Interviewer: The target is dihydroneopterin aldolase: MADDKIILTGMLFYGHHGVTDEEQRLGQRFLVDVELETDTRAAGQRDDITQAVNYAAVYLSTKEVVEGESRRLIEAVAEGIASRILEEQPVRGARVRVTKPSPPIPGAVLSGAAVEIYRRGEVVGKPQKETLDGEKTTAV

The starting nanobody, numbered sequentially, is: QLQLVESGGGLVQAGGSMRLSCAASGTINFYYMGWHRQAPGKQRELVAKIRGIRATYDDSVKGRFTISRDNTKNTVYLQMNSLKVEDTAVYYCAALSYLNVDLDYWGQGTQVTVSS

Co-folded model of the target and the binder:
């Protein structure tokens, strides 16, 4: 199995996630890092854009989650990002880290508080398209 | 400048099936693709869209229509089953750029007429 990855690092957004009223009303910065596990040989060997995973689309989906519906936990934000990526992109897995660079911890001196998760996707060999009522339960 | 050309429309009896195709002049890998329709006297409405491999549908067509895409052929499809007279419309293929969400492209449309 190839260990190839596509990496988006240091994506900075403004969101309203958190358990405190201040976080939810005022918002704060969130830093997101994403690694996508996928075989990059076909795209790279032929310089073939049709074989490449679209990391611009990954960035946009990440932005939509972080700037969208308020979640209480950064764990939930990370789950939302991973879920969107795996639903939209034909990758084997996604690793997602969500960081609050300035977490509202009284008296704390630190560089941030983060969660990092890994979620396995569907097997790449099946380009599945689904017709199960074409679900549209989540936004966009 | 992406150009989109629809094909496959025509006349079909209610309960029948029809498959629409949308051929793009270039790679569709960086676009959200979708099908819209406009019935006589009505506003254009979204029927189905596909983001990457994820498809979503208007409630009126769920379970009957299927959108799919083939990035290697730069083509998007709409399989329409169990057609109803209410599905009669001009169907348009649309592409919305991931890179510039204010930039979209439309085909000229293909007529679908469902007779009872």
């Amino acid at each position: 199995m190839a260990d190839d990855k596509i990496i988006l690092t240091g994506m900075l957004f403004y969101g309203h996630h958190g358990v405190t009223d201040e976080e939810q009303r005022l918002g704060q910065r969130f830093l997101v890092d994403v690694e996508l596990e996928t075989d990059t040989r076909a795209a790279g060997q032929r310089d073939d854009i049709t074989q490449a995973v679209n990391y611009a689309a990954v960035y946009l989906s990440t932005k939509e989650v972080v700037e969208g519906e308020s979640r209480r936990l950064i764990e939930a934000v990370a789950e939302g990002i991973a879920s969107r990526i795996l639903e939209e992109q034909p990758v084997r897995g996604a690793r997602v880290r969500v960081t609050k660079p300035s977490p509202p911890i009284p008296g704390a001196v630190l560089s941030g508080a983060a969660v990092e998760i890994y979620r396995r996707g569907e097997v790449v060999g099946k380009p599945q398209k689904e017709t199960l009522d074409g679900e549209k339960t989540t936004a966009v | 400048q992406l150009q989109l050309v629809e094909s496959g429309g025509g006349l079909v009896q209610a309960g029948g099936s029809m498959r629409l195709s949308c051929a793009a002049s270039g790679t569709i890998n960086f676009y959200y693709m979708g099908w819209h329709r406009q019935a006589p006297g009505k506003q254009r409405e979204l029927v189905a869209k596909i983001r990457g491999i994820r498809a979503t549908y208007d409630d009126s067509v769920k379970g009957r229509f299927t959108i799919s895409r083939d990035n290697t052929k730069n083509t998007v499809y709409l399989q329409m089953n169990s057609l109803k007279v209410e599905d009669t419309a001009v169907y348009y293929c649309a592409a919305l750029s991931y890179l510039n969400v204010d930039l979209d492209y439309w085909g000229q449309g293909t007529q679908v007429t469902v007779s009872s």

Designer: All structures and binding effects here are model predictions, not experimental findings.

Interviewer: How would you classify the binder's Thr56→Arg mutant, in CDR2?

Designer: Neutral for predicted affinity. Threonine has no steady contact, whereas arginine, in a shifted pose, forms salt bridges with target Glu87, Glu130 and Glu135. Exposed charge pairs may only repay the cost of shedding water.

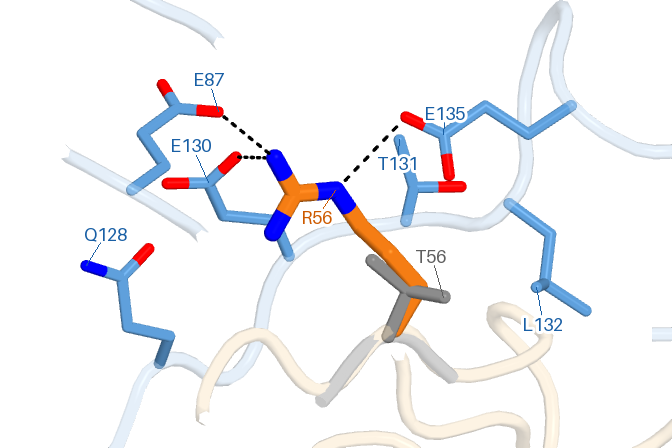
Thr56→Arg, with the old binder overlaid on the new pose: old side chain gray, new orange, and target residues, including Glu87, Glu130 and Glu135, blue. Dashes in these pictures mark polar contacts in a single prediction; only those that persist from model to model count as bonds in the text.

Interviewer: Is Ile53→His, also in CDR2, an upgrade over the parent sequence?

Designer: No, a predicted downgrade. Isoleucine rests against target Glu88 and Pro90, with a backbone hydrogen bond to Glu88. Histidine yields no reliable pose, so a preference for nonpolar packing is only an inference.

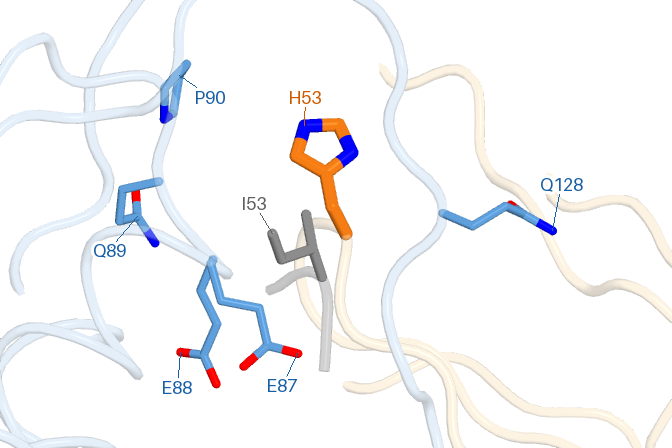
Ile53→His near target Glu88, Gln89 and Pro90.

Interviewer: Does neighboring Arg54→Lys make a tighter or looser binder?

Designer: Tighter in the model, so it enters the parent sequence. The pose shifts, and lysine keeps the salt bridge to target Glu87 without arginine's close approach to target Arg84, probably easing repulsion. Binder Ile53 also gains contact with target Gln89, and binder Val101 with target Leu60.

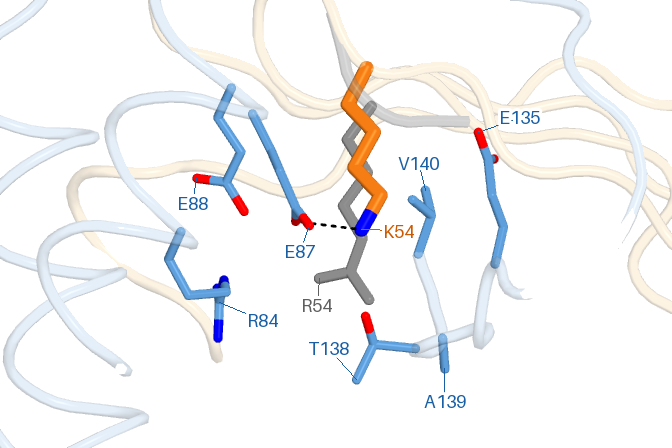
Arg54→Lys beside target Arg84, Glu87 and Glu88.

Interviewer: Where does Ala94→Leu, in CDR3, fall?

Designer: It is computed to be neutral. Alanine only grazes target Val140, and after a shift in pose, leucine finds no lasting partner for its extra bulk.

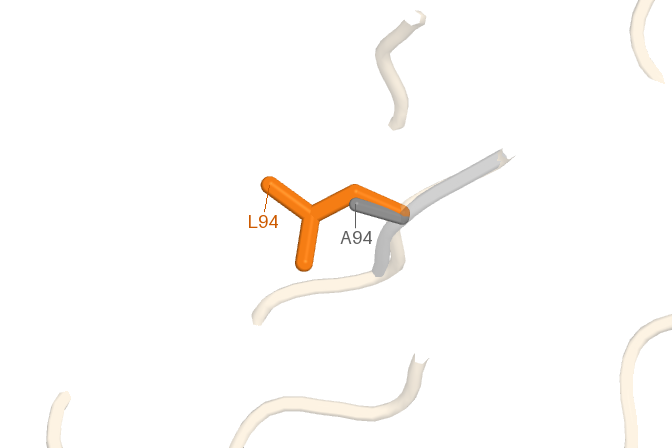
Ala94→Leu, with the old binder overlaid on the new pose and no target residue close enough to draw.

Interviewer: Is Tyr57→Asp, in CDR2, an upgrade?

Designer: No, a predicted sideways move. Neither residue holds the target steadily, though the binder shifts and its Val101 leaves target Leu60.

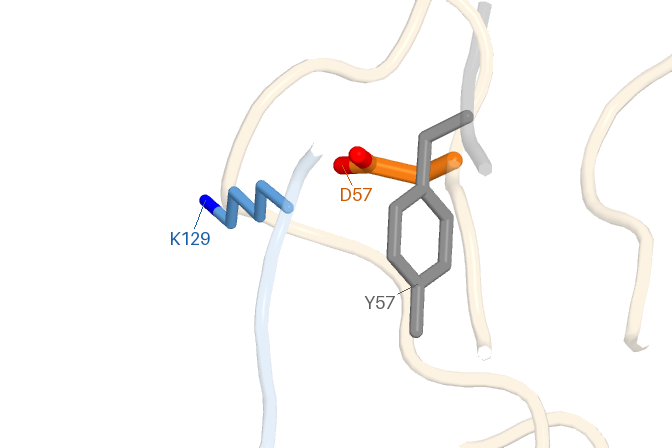
Tyr57→Asp near target Lys129, with the old binder overlaid on the new pose.

Interviewer: Tighter or looser with Tyr98→Leu, in CDR3?

Designer: Neither; expected affinity about matches the parent sequence. Tyrosine lies against target Asn54 and Ala57. Leucine, with the pose altered, keeps only Ala57, so the aromatic ring seems dispensable.

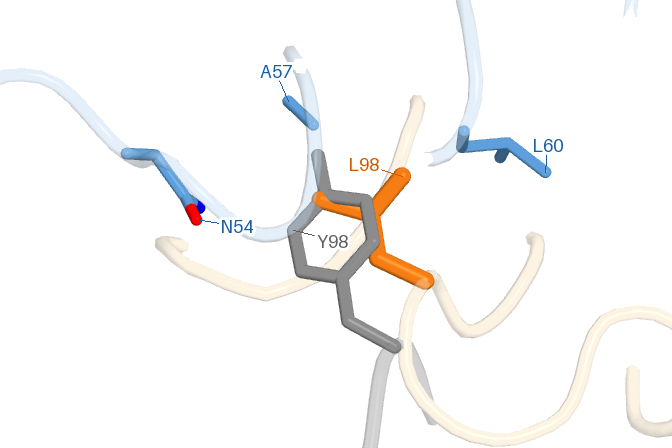
Tyr98→Leu near target Asn54, Ala57 and Leu60.

Interviewer: How do you classify Lys54→Tyr?

Designer: Strongly affinity-reducing, by prediction. Tyrosine cannot replace lysine's salt bridge to target Glu87. That suggests the positive charge matters, although this mutant has no trustworthy pose to inspect.

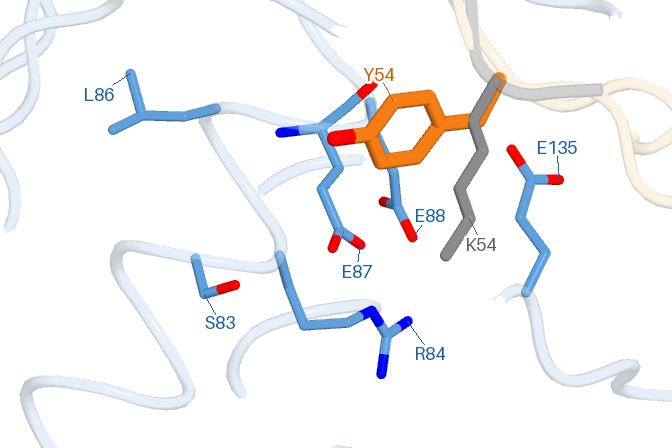
Lys54→Tyr overlaid on the earlier pose, near target Arg84, Glu87 and Glu88.

Interviewer: Is Tyr98→Ile an upgrade?

Designer: Yes, a large predicted upgrade, and it is carried forward. Isoleucine trades target Asn54 for Ala56 while keeping Ala57. Since leucine makes little difference, isoleucine's branching near the backbone may be what suits these small helical residues.

The pose also moves. Binder His36 hydrogen-bonds to the backbone of target Ala139, and binder Leu46 and Lys49 meet target Leu132, while binder Asn29 loses its hydrogen bond to target Ile49.

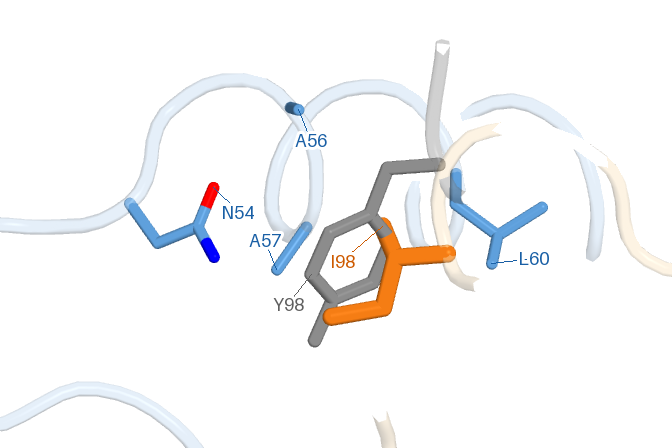
Tyr98→Ile near target Asn54, Ala56, Ala57 and Leu60.

Interviewer: Is the Tyr32→Phe mutant, in CDR1, tighter or looser?

Designer: Looser, the model says. Phenylalanine keeps tyrosine's packing with target Ala57 and Leu60 and adds Val140, but binder Arg51 loses hydrogen bonds to target Thr138 and Val140. The hydroxyl may help organize that polar neighborhood.

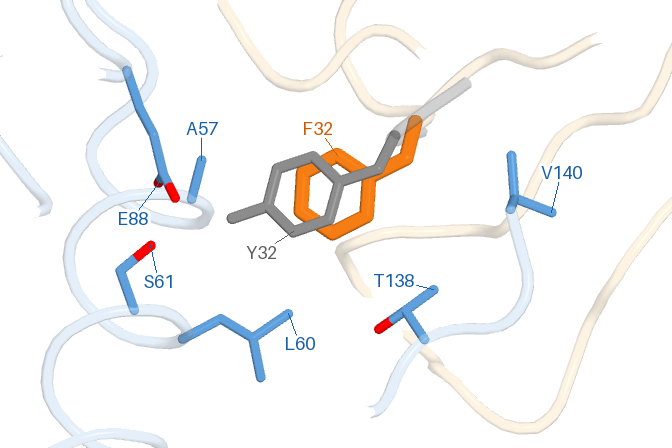
Tyr32→Phe near target Ala57, Leu60 and Val140.

Interviewer: Which class does Leu96→Val, in CDR3, belong to?

Designer: Neutral, as modelled. Both side chains touch target Thr138 and Val140, and valine adds Ala139. Either nonpolar shape appears adequate for this loop, and leucine stays.

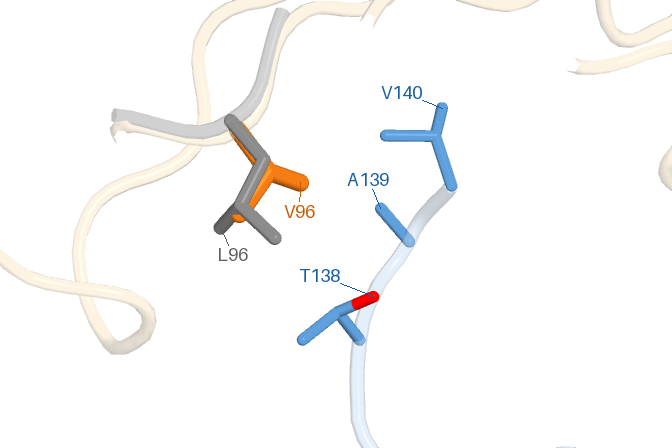
Leu96→Val beside target Thr138, Ala139 and Val140.

Interviewer: Does Gly52→Met, in CDR2, improve on the parent sequence?

Designer: No, it's a large predicted downgrade. Glycine just brushes target Glu88, while methionine presses against Asn54, Ala57 and Glu88. However, binder Arg51 loses its hydrogen bonds to target Thr138 and Val140, and the loop's backbone bonding to target Glu88 rearranges. The bulk probably distorts a turn that needs glycine.

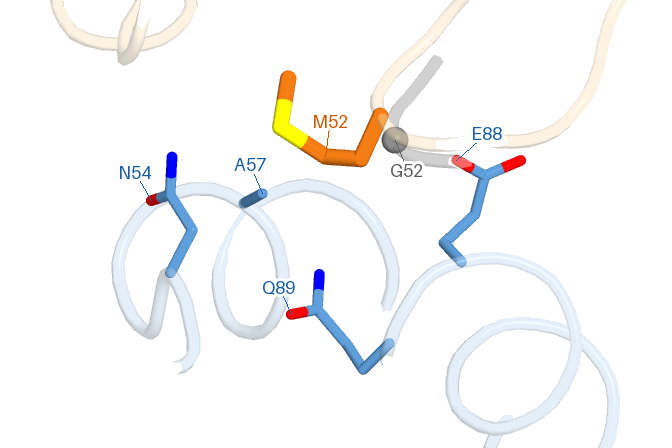
Gly52→Met among target Asn54, Ala57, Glu88 and Gln89.

Interviewer: Does Asn29→Phe, in CDR1, tighten or loosen binding?

Designer: It tightens predicted binding and joins the parent sequence. Phenylalanine retains the contact with target Ile49 and the backbone hydrogen bond to target Asn54, and now packs against Asn54 as binder Phe30 lets go of it. With asparagine's hydrogen bond to target Ile49 already gone, a ring plausibly suits that nonpolar neighbor better.

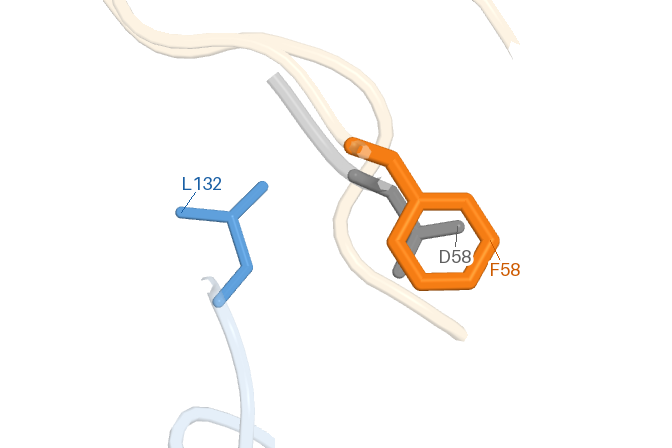
Asn29→Phe near target Ile49, Thr50 and Asn54.

Interviewer: How would you class Tyr32→Ala?

Designer: Strongly affinity-reducing in the model. Tyrosine now sits against target Leu60 and Val140, and alanine holds neither. The binder shifts, losing hydrogen bonds to target Asn54 and Ala139, which suggests the ring braces the wider interface.

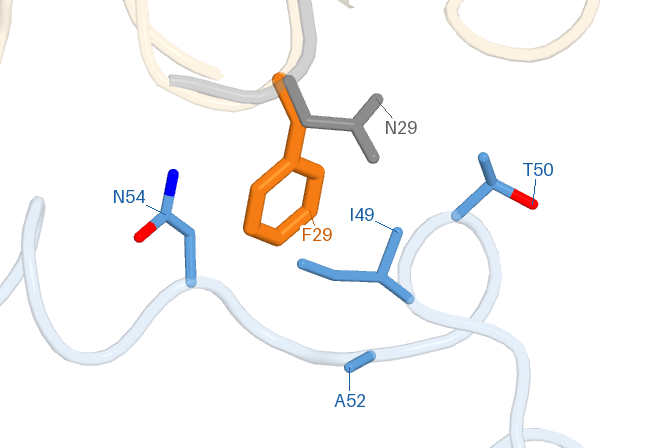
Interviewer: Is Asp58→Leu an upgrade?

Designer: Before that, the order needs correcting: Asp58→Phe comes between Gly52→Met and Asn29→Phe. It is a predicted sideways move against the parent sequence that still carries Asn29. Aspartate and phenylalanine at this CDR2 position both merely skim target Leu132.

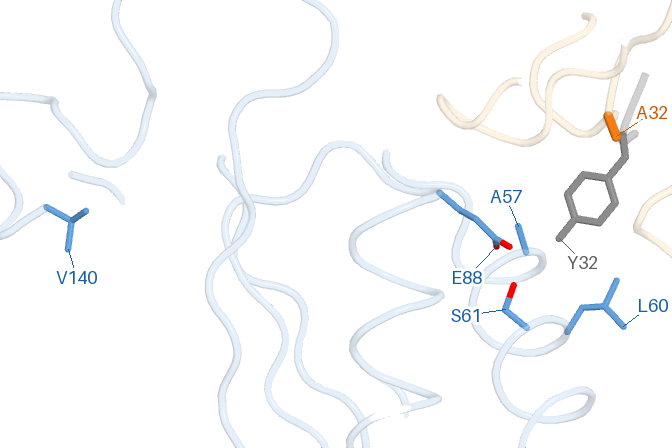
Tyr32→Ala near target Ala57, Leu60 and Val140.

Interviewer: And Asp58→Leu, against the parent sequence with Phe29?

Designer: Another predicted sideways move. Leucine, like aspartate, hardly reaches target Leu132, so this position seems too peripheral for its chemistry to matter much.

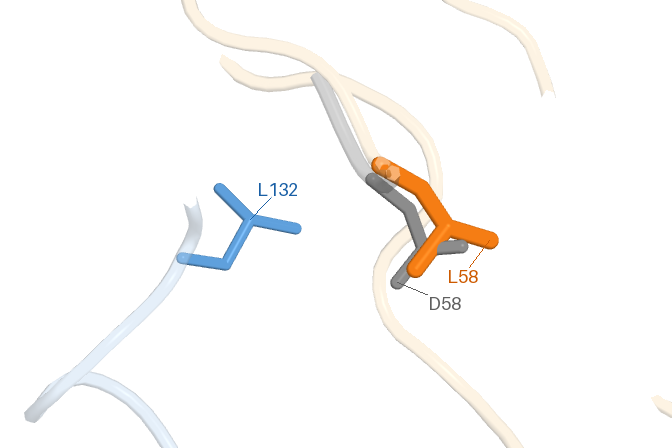
Asp58→Leu near target Leu132.

Interviewer: Is Tyr32→Trp tighter or looser?

Designer: Looser, by prediction. Tryptophan keeps target Leu60 and Val140 and also reaches Glu64. The contacts don't explain the loss, though the larger ring may fit less comfortably.

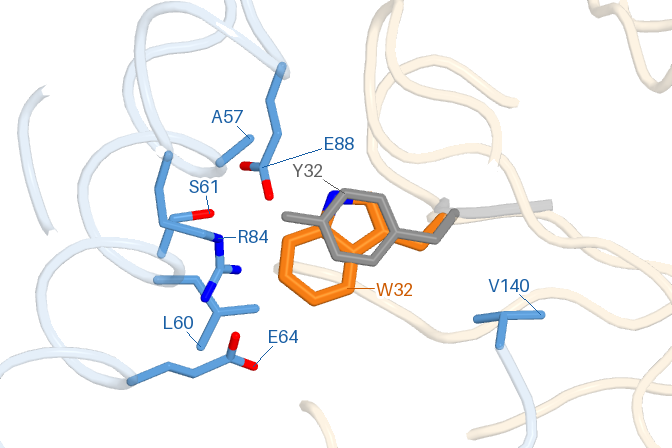
Tyr32→Trp near target Leu60, Glu64 and Val140.

Interviewer: How do you classify Tyr57→His?

Designer: Neutral for computed affinity. In this parent sequence, tyrosine shares a backbone hydrogen bond with target Glu130, while histidine only grazes Glu130 and Leu132. That bond apparently contributes little.

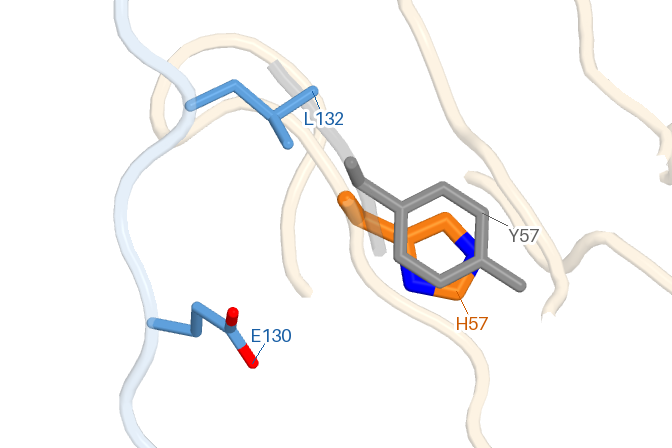
Tyr57→His near target Glu130 and Leu132.

Interviewer: Is Tyr32→Ser an upgrade?

Designer: No, a large predicted downgrade. Serine gives up the packing against target Leu60 and Val140. In the shifted pose, binder Arg51 finds target Ser61 and Glu88, but hydrogen bonds to target Ala139 and Val140 disappear. A hydroxyl without the ring seems insufficient.

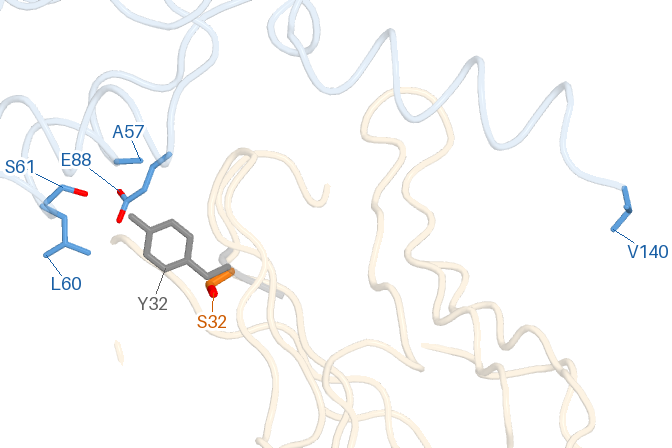
Tyr32→Ser near target Leu60, Ser61, Glu88 and Val140.

Interviewer: Which design comes out best overall?

Designer: The one carrying Asn29→Phe, Arg54→Lys and Tyr98→Ile, predicted to bind far better than the start: QLQLVESGGGLVQAGGSMRLSCAASGTIFFYYMGWHRQAPGKQRELVAKIRGIKATYDDSVKGRFTISRDNTKNTVYLQMNSLKVEDTAVYYCAALSILNVDLDYWGQGTQVTVSS

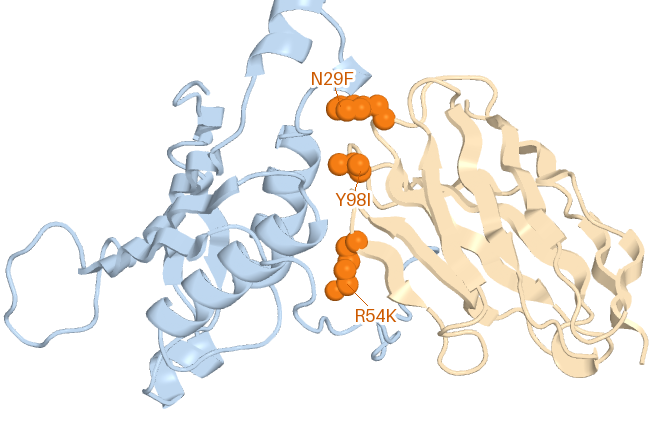
The final complex, with the target pale blue, the binder pale orange and side chains that differ from the start as orange spheres.

Interviewer: What does this target want from a binder?

Designer: The predictions favor well-fitted nonpolar packing: binder Phe29 against target Ile49 and Asn54, binder Ile98 against the helix bearing Ala56, Ala57 and Leu60, and binder Tyr32 against target Leu60 and Val140. In CDR2, they favor glycine at 52, isoleucine at 53 and lysine at 54, which pairs with target Glu87 while staying clear of Arg84.

They disfavor replacing binder Tyr32, especially with something small, as well as methionine at 52, histidine at 53 and tyrosine at 54. The edits at binder positions 56, 57, 58, 94 and 96 change little, and extra contacts alone do not ensure tighter predicted binding.